# Antibody contacts on a type II secretion chaperone

The surface covered by this antibody Fv was mostly helical, with leucines lying among arginines and a lysine. It belonged to a type II secretion system chaperone protein.

Target sequence: MTQIYDASPKELAAMAQRYLRDGILSRATYCYERLMYLGCLRRTGYLRLALVYTKQGKDNAAERVLNRYRAIYKY

Starting Fv: VH: EVQLVESGGGLVQPGGSLRLSCAASGFTFDDYAMNWVRQAPGKGLEWVANIWSLIDVDYYVDSVRGRFTISRDNAKNSLYLQMNSLRAEDTAVYYCARDLGPIPDLLFLFLGYWGQGTLVTVSS VL: DIQMTQSPSTLSASVGDRVTITCRASQSIFSNLAWYQQKPRKAPKLLIYKASTLESGVPSRFSGSGSGTEFTLTISSLQPDDFATYYCQQSSSQLYTFGGGTKVEIK

Here is the predicted structure of the unmutated complex.
């Protein structure tokens, strides 16, 4: 927990991708949400966060993130 | 109607290379993740790799990582699998498969449509 | 890797029987489980996704249940068309894995 809390945006992105690959969805969620809060979530990161929410059955959260993605990137 | 047609299978010696193709039609190819799944003769299904256009990510089963490369050409509605350093255990029918729905429909993650398969035999 | 343990590996049954196939995941996969039917020399066919949702065109005698680590496919009254091999598959991780399969044979 402490290492995730202190992680840089670059470290958070790498950790998120590893957690998502391995199906550790709660930790992937934390990393992507932290990146979004910091203003450091990139274009594909929004889609990965939506994927992570969808895998957890959090459909409303996935839709909110997809709507934010569409608004930013006019998709 | 959704159609997926694999080609490029055949007999190849150990250490050789082969390139599989999957021609897709009947849907907006760009919107979907595409997958390769294989089945050794008399054995179960094994997922091999996928490629996600919108997420810009591809994943591989560990046994093929570094030897196989999944790719796609969205202009040609085609999916590819480049197989290098082939081994006898790579002998299988290879299926092209599409997710049930695109990412925006929240129906991805499930292999809704499959091609007929193409046989790859790796033997001396 | 998330390992999927499917049981039984082979099952003998008669037309009209209730058939139950189980699949266990090595870690929670939430409801990210699909069931596929495969007949000899044919591609697999999706039956059930999200653990319990029937794919379009699939007969209502098929049902799926479970979440987390334990999942069940049930055929309420086995028909001649249902003699096939069934696979579960998880998509909770990005490294999808299948169960070993269950061959349903005529008794």
């Amino acid at each position: 927990m402490t290492q995730i809390y202190d992680a840089s945006p670059k470290e958070l992105a790498a950790m998120a991708q590893r957690y998502l690959r391995d199906g550790i969805l709660s930790r992937a969620t934390y990393c992507y949400e932290r990146l979004m809060y910091l203003g450091c979530l990139r274009r594909t990161g929004y889609l990965r966060l939506a994927l992570v929410y969808t895998k957890q059955g959090k459909d409303n959260a996935a839709e909110r993130v997809l709507n934010r993605y569409r608004a930013i990137y006019k998709y | 109607e959704v159609q997926l047609v694999e080609s490029g299978g055949g007999l190849v010696q150990p250490g050789g290379s082969l390139r599989l193709s999957c021609a897709a039609s009947g849907f907006t190819f760009d919107d979907y993740a595409m997958n390769w799944v294989r089945q050794a003769p008399g054995k179960g299904l094994e997922w091999v790799a996928n490629i996600w256009s919108l997420i810009d990510v591809d994943y591989y089963v560990d046994s093929v990582r570094g030897r196989f490369t999944i790719s796609r050409d969205n202009a040609k509605n085609s999916l590819y699998l480049q197989m290098n350093s082939l081994r006898a255990e790579d002998t299988a029918v290879y299926y092209c498969a599409r997710d049930l729905g695109p990412i925006p429909d929240l129906l991805f993650l499930f292999l809704g449509y499959w091609g007929q398969g193409t046989l790859v035999t790796v033997s001396s | 890797d998330i390992q999927m343990t499917q049981s039984p590996s082979t099952l003998s049954a008669s037309v009209g029987d209730r058939v139950t196939i189980t699949c266990r995941a090595s870690q929670s996969i939430f409801s990210n489980l699909a069931w596929y039917q495969q007949k000899p020399r044919k591609a697999p066919k999706l039956l059930i996704y999200k653990a319990s949702t029937l794919e379009s065109g699939v007969p209502s005698r098929f049902s799926g249940s479970g979440s987390g680590t334990e999942f069940t496919l049930t055929i309420s009254s086995l028909q001649p068309d249902d003699f096939a091999t069934y696979y579960c598959q998880q998509s909770s991780s990005q490294l999808y894995t299948f169960g070993g399969g269950t061959k349903v044979e005529i008794k």

Numbering runs sequentially along each chain. Binder residues carry the prefix VH or VL, and unprefixed residues belong to the target. Initially, VH contacted Arg21, Arg48, Leu51, Lys55 and Leu66, while VL lay against Leu20 to Asp22, Leu25, Lys55 and Gln56.

All structures and outcomes here were computed, and no affinity was measured. Each mutant was compared with the template, the best design up to that point.

## Mutant 1

VH I103H with VL F30W was predicted to destabilize the complex. In CDR-L1, VL Phe30 had packed against Leu25 and Gln56, whereas the bulkier tryptophan met Gln56 and Gly57. VH position 103 lost its faint contact with Leu66. The pose shifted, and a new salt bridge from VL Lys50 to Asp59 evidently did not compensate.

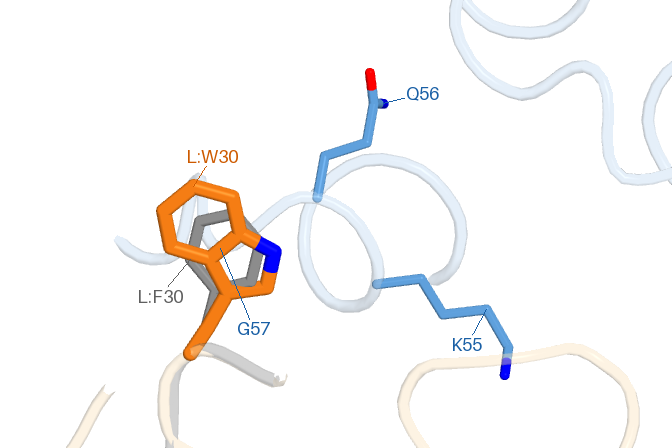
VL F30W near Lys55, Gln56 and Gly57, with the old side chain gray, the new one orange and target residues blue. Dashes in these pictures mark polar contacts in a single prediction; the discussion ignores those that don't recur across predictions.

## Mutant 2

Predicted affinity decreased sharply with VL N32D, and no reliable pose emerged. This CDR-L1 asparagine had packed against Lys55 and hydrogen-bonded to its backbone. Aspartate cannot donate a hydrogen bond to a backbone carbonyl, which may explain the loss.

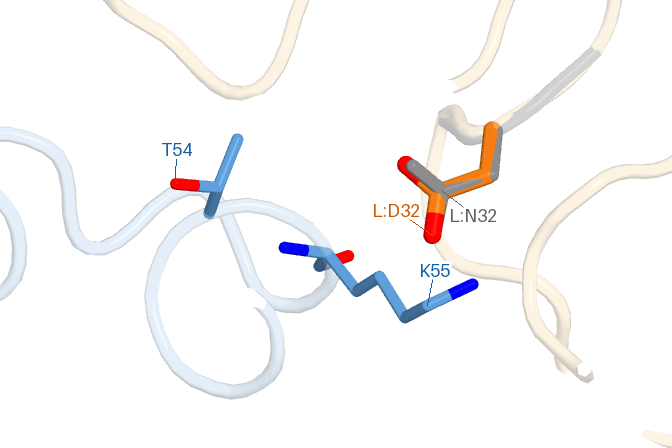
VL N32D beside Thr54 and Lys55.

## Mutant 3

VH D31N plus VL S93R was predicted to be strongly deleterious, leaving the binding mode uncertain. VH Asp31 had only grazed Tyr75, while VL Ser93 in CDR-L3 rested on Asp22. Arginine might pair with that acid, but perhaps crowded the site or was repelled by Arg21.

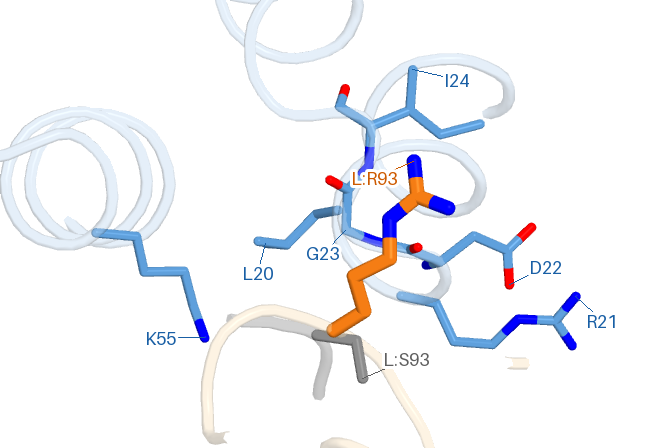
VL S93R near Arg21, Asp22 and Lys55.

## Mutant 4

VL S91E was predicted to be deleterious, and its pose was doubtful. VL Ser91 had hydrogen-bonded to Lys55 through its own backbone. That bond needs no particular side chain, so the larger, charged glutamate may have disturbed the loop presenting it.

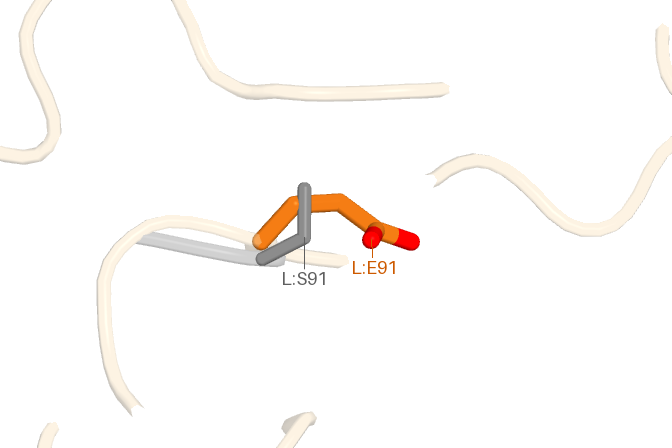
Close-up of VL S91E, with no target residue near enough to draw.

## Mutant 5

Together, VL F30E, S92A and S93R were predicted to destabilize the complex greatly. The original residues had contacted Leu25 and Gln56, Lys55, and Asp22, respectively. Glutamate is a poor partner for leucine, but without a dependable model the three effects could not be separated.

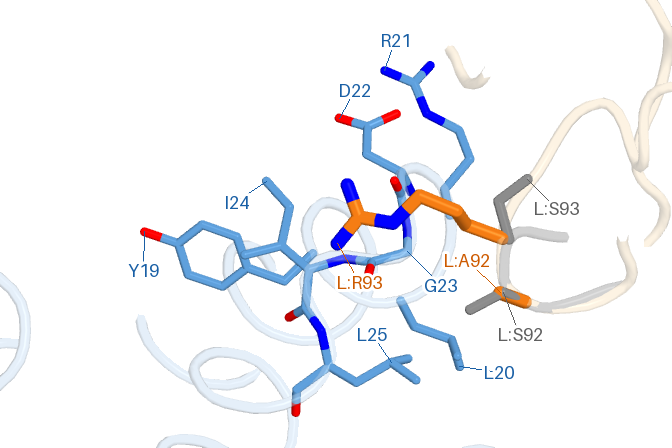
VL S93R and S92A beside the target stretch from Tyr19 to Leu25.

## Mutant 6

With VL S91D and S92W, predicted affinity decreased steeply, and the Fv could not be placed with confidence. Both serines had offered backbone hydrogen bonds to Lys55. Added charge and bulk may have distorted this arrangement.

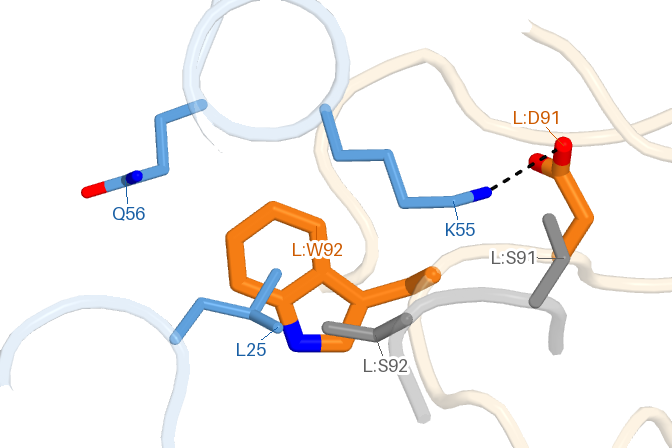
VL S92W and S91D near Leu25, Lys55 and Gln56.

## Mutant 7

VH P104V was predicted to be neutral. The CDR-H3 proline had only brushed Leu66, Arg70 and Tyr75. Valine formed a backbone hydrogen bond to Arg70, a gain possibly offset by losing proline's rigidity. The template was unchanged.

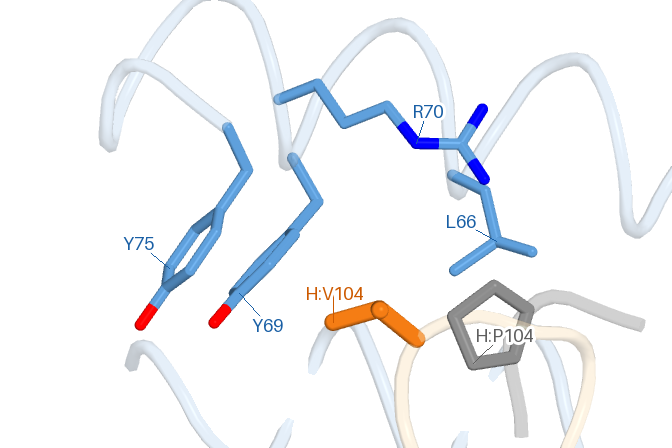
VH P104V among Leu66, Tyr69, Arg70 and Tyr75.

## Mutant 8

VH L54W with VL S93K was predicted to be highly deleterious and gave no trustworthy pose. VH Leu54 had lightly touched Thr44, Leu47 and Tyr75. A long cation again replaced the serine against Asp22, although the tryptophan could equally have been responsible.

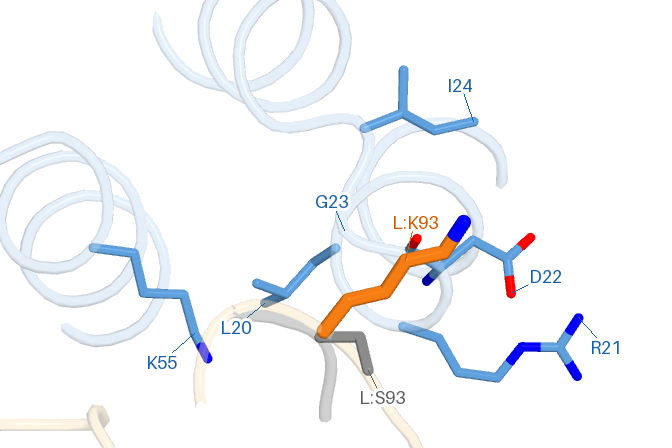
VL S93K near Arg21, Asp22 and Lys55.

## Mutant 9

VH L106Y was predicted to stabilize the complex and became the template. The CDR-H3 leucine had packed against Leu66, yet tyrosine made no lasting contact. The benefit was probably indirect: VH Leu107 now packed against Ala50 and Leu51, and VH Arg65 no longer sat close to the like-charged Arg21.

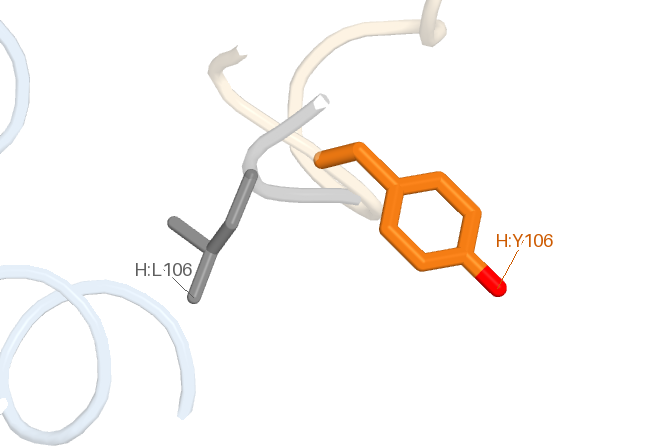
Close-up of VH L106Y, with no target residue near enough to draw.

## Mutant 10

Combining VH D105S, VH L109R and VL N32F caused a large decrease in predicted affinity, with no credible pose. VH Asp105 had skimmed Arg70 and Tyr75. Arginine put positive charge where leucine had packed against Leu51 and Lys55, and phenylalanine could not reproduce asparagine's hydrogen bonds to the Thr54 and Lys55 backbone. Any of the three could have contributed.

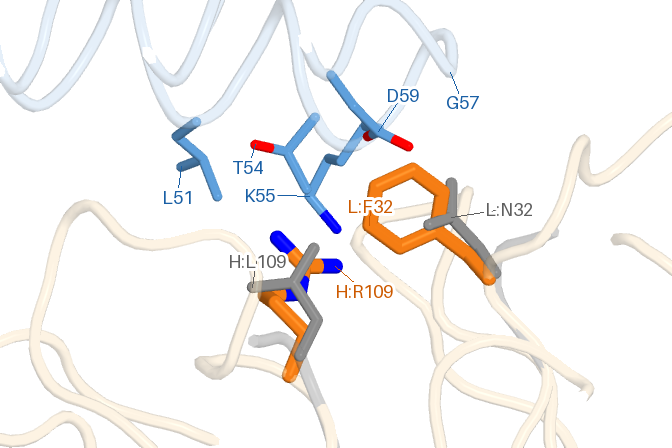
VH L109R and VL N32F near Leu51, Thr54 and Lys55.

## Mutant 11

VH I55L with VH L107F was predicted to be beneficial, and both replacements were carried forward. In CDR-H2, VH Leu55 kept the packing on Leu47 and Arg48 and the backbone hydrogen bond to Arg48, but lost Leu51. VH Phe107 retained Ala50 and Leu51 and added Thr54. Broader coverage of this helix is a plausible explanation, though neither replacement was tested alone.

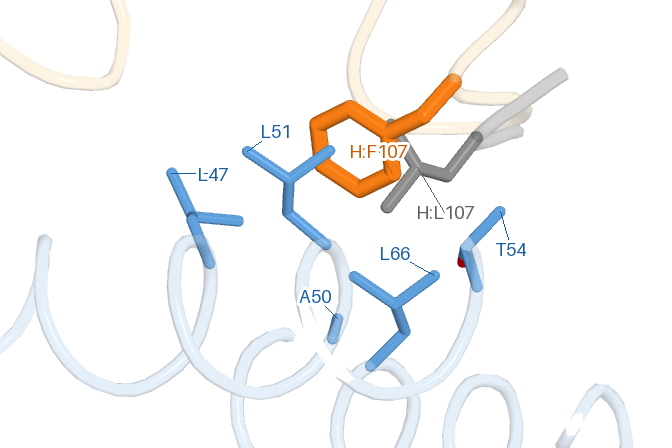
VH L107F near Leu47, Ala50, Leu51, Thr54 and Leu66.

## Mutant 12

On this template, VH P104V was predicted to destabilize the complex. Proline had grazed Leu47 and Leu66; valine packed against Tyr69 and Tyr75 and again bonded to Arg70 through its backbone. VH Tyr106 gained Thr54, Ala62 and Leu66, but VH Phe107 lost Ala50, Leu51 and Thr54. A previously neutral replacement thus became costly, apparently by displacing the phenylalanine.

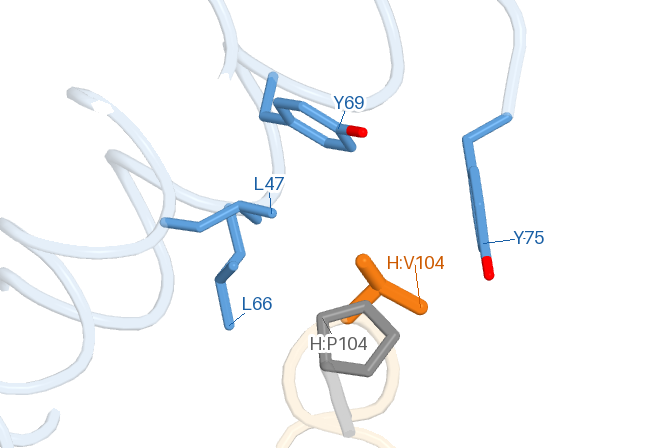
VH P104V among Leu47, Leu66, Tyr69 and Tyr75.

## Mutant 13

Predicted affinity decreased markedly with VL L95P, and the pose was unresolved. The CDR-L3 leucine had packed against Arg21. Proline is shorter and constrains the backbone, so it may have both removed this contact and reshaped the loop.

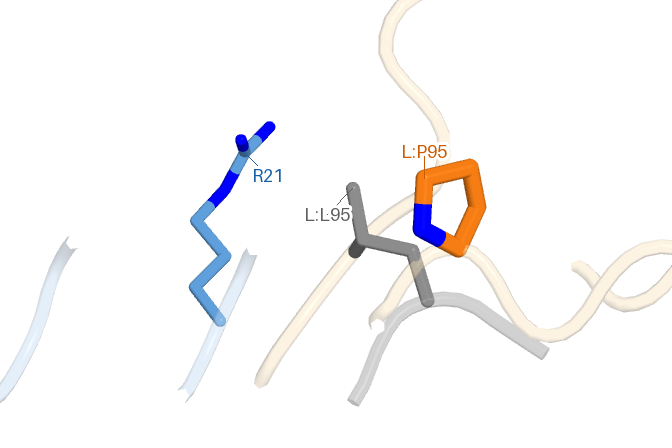
VL L95P beside Arg21.

## Mutant 14

VH F107Q plus VL S93T was predicted to destabilize the complex severely, yielding no reliable model. Polar glutamine replaced the ring covering Ala50, Leu51 and Thr54. Threonine added a branch where serine had touched Asp22 and made a backbone hydrogen bond to Lys55. Either could have mattered.

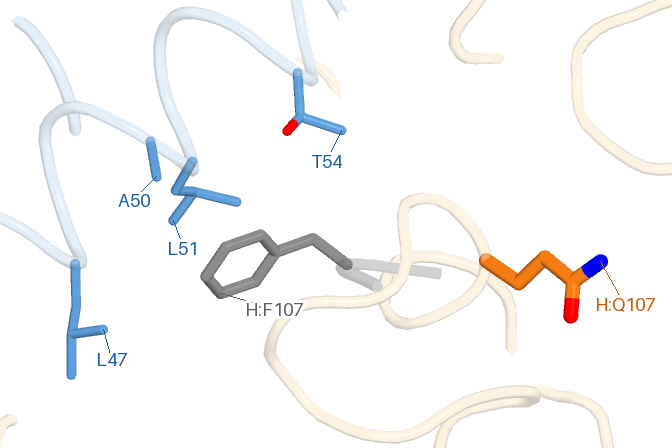
VH F107Q near Leu47, Ala50, Leu51 and Thr54.

## Mutant 15

VH D56L and Y59H, both in CDR-H2, were predicted to be very deleterious, with an uncertain pose. The aspartate had lain at the fringe of Thr44 and Arg48, and the tyrosine against Arg21. Losing an acid and shrinking a ring may both have suited these arginines poorly.

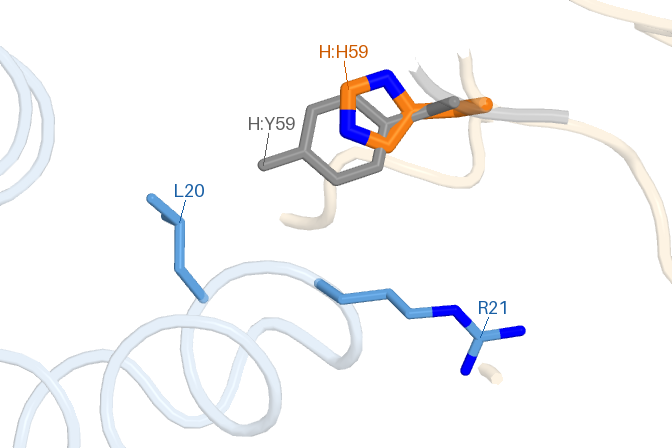
VH Y59H beside Leu20 and Arg21.

## Mutant 16

Predicted affinity increased with VH F29L, VH Y106S and VL F30Y, and this mutant became the template. Neither VH position had a persistent target contact before or after, and VL Tyr30 preserved the packing on Leu25 and Gln56. Elsewhere, VH Leu54 gained Leu47, VH Pro104 gained Tyr75, and VL Gln27 hydrogen-bonded to the Asp22 backbone, while VH Leu109 left Leu51 and Lys55. The gain seemed indirect and could not be assigned to one replacement.

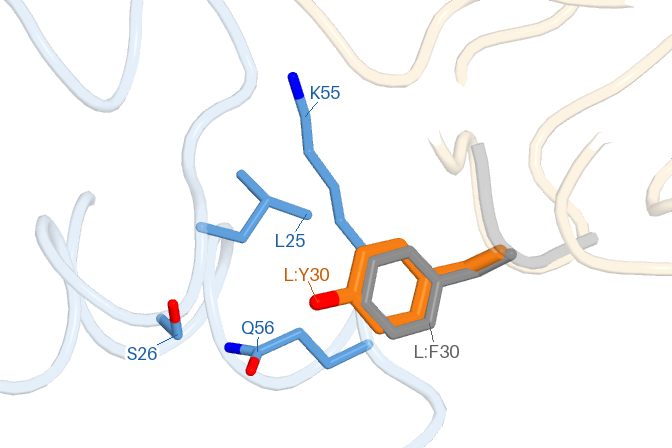
VL F30Y near Leu25, Ser26, Lys55 and Gln56.

## Mutant 17

VH G112A with VL S91T and Q94N was predicted to be strongly deleterious. VH position 112 remained out of contact, and VL Thr91 kept its backbone bond to Lys55. VL Gln94 had packed against Leu20 and Arg21 and hydrogen-bonded to the Arg21 backbone and to Lys55; the shorter asparagine bonded only to the Leu20 backbone. Lost reach is a likely contributor. The pose also shifted, trading the salt bridge between VH Asp105 and Arg70 for one between VL Lys50 and Asp59.

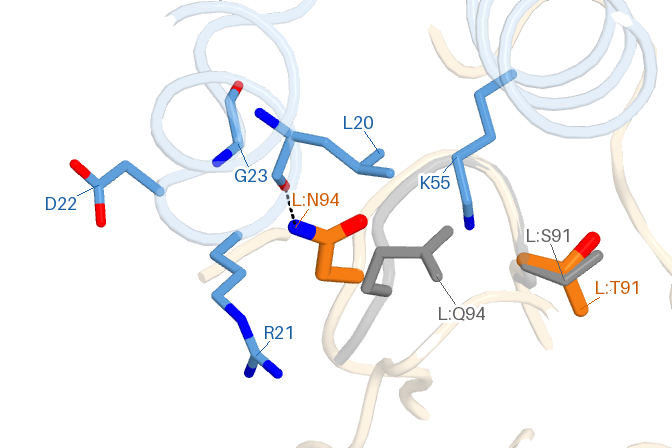
VL Q94N and S91T near Leu20, Arg21 and Lys55.

## Mutant 18

VL Y30E, S92T and L95M together greatly decreased predicted affinity, leaving no convincing pose. Glutamate again replaced the ring against Leu25 and Gln56, while the other replacements altered residues contacting Lys55 and Arg21. Their individual effects remained unknown.

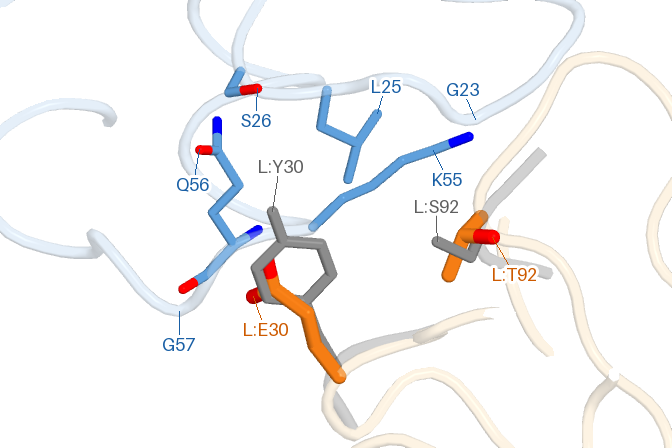
VL Y30E and S92T near Leu25, Lys55 and Gln56.

## What the predictions favored

Mutant 16 was the best design, with a confidently modelled interface and a predicted affinity far above the start. It carried VH F29L, I55L, L106S and L107F, and VL F30Y.

Final Fv: VH: EVQLVESGGGLVQPGGSLRLSCAASGFTLDDYAMNWVRQAPGKGLEWVANIWSLLDVDYYVDSVRGRFTISRDNAKNSLYLQMNSLRAEDTAVYYCARDLGPIPDSFFLFLGYWGQGTLVTVSS VL: DIQMTQSPSTLSASVGDRVTITCRASQSIYSNLAWYQQKPRKAPKLLIYKASTLESGVPSRFSGSGSGTEFTLTISSLQPDDFATYYCQQSSSQLYTFGGGTKVEIK

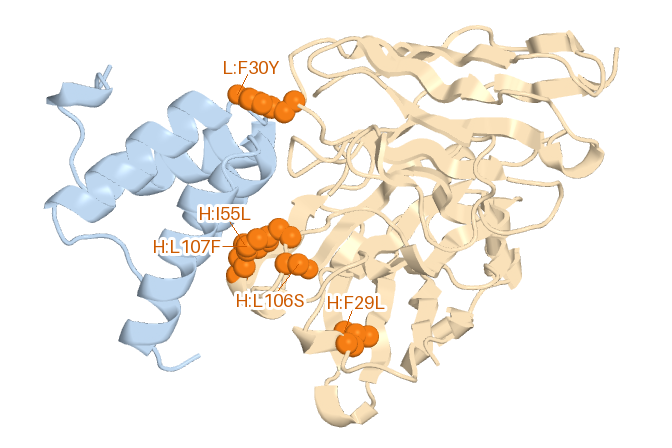
The final complex, with the target pale blue, the binder pale orange and side chains differing from the start as orange spheres.

The predictions favored hydrophobic cover for the helix from Leu47 to Thr54: aromatic rings at VH 52 and 107, and leucines at VH 54 and 55. VH Pro104 appeared to support this packing, and VH Asp105 paired with Arg70. VH position 106 needed no direct contact.

Around Lys55, they favored neutral hydrogen-bonding partners: VL Asn32, small serines at VL 91 to 93, and the longer VL Gln94. Arg21 was covered by VH Tyr59 and VL Leu95, and Leu25 and Gln56 by phenylalanine or tyrosine at VL 30.

The clearest replacements to avoid, each tested alone, were acids at VL 32 or 91, proline at VL 95, and valine at VH 104 in the template bearing VH Phe107. Cations at VL 93, glutamate or tryptophan at VL 30, asparagine at VL 94 and glutamine at VH 107 were disfavored only in combinations. Overall, the predictions favored close packing and hydrogen bonds over new charges placed beside oppositely charged target residues.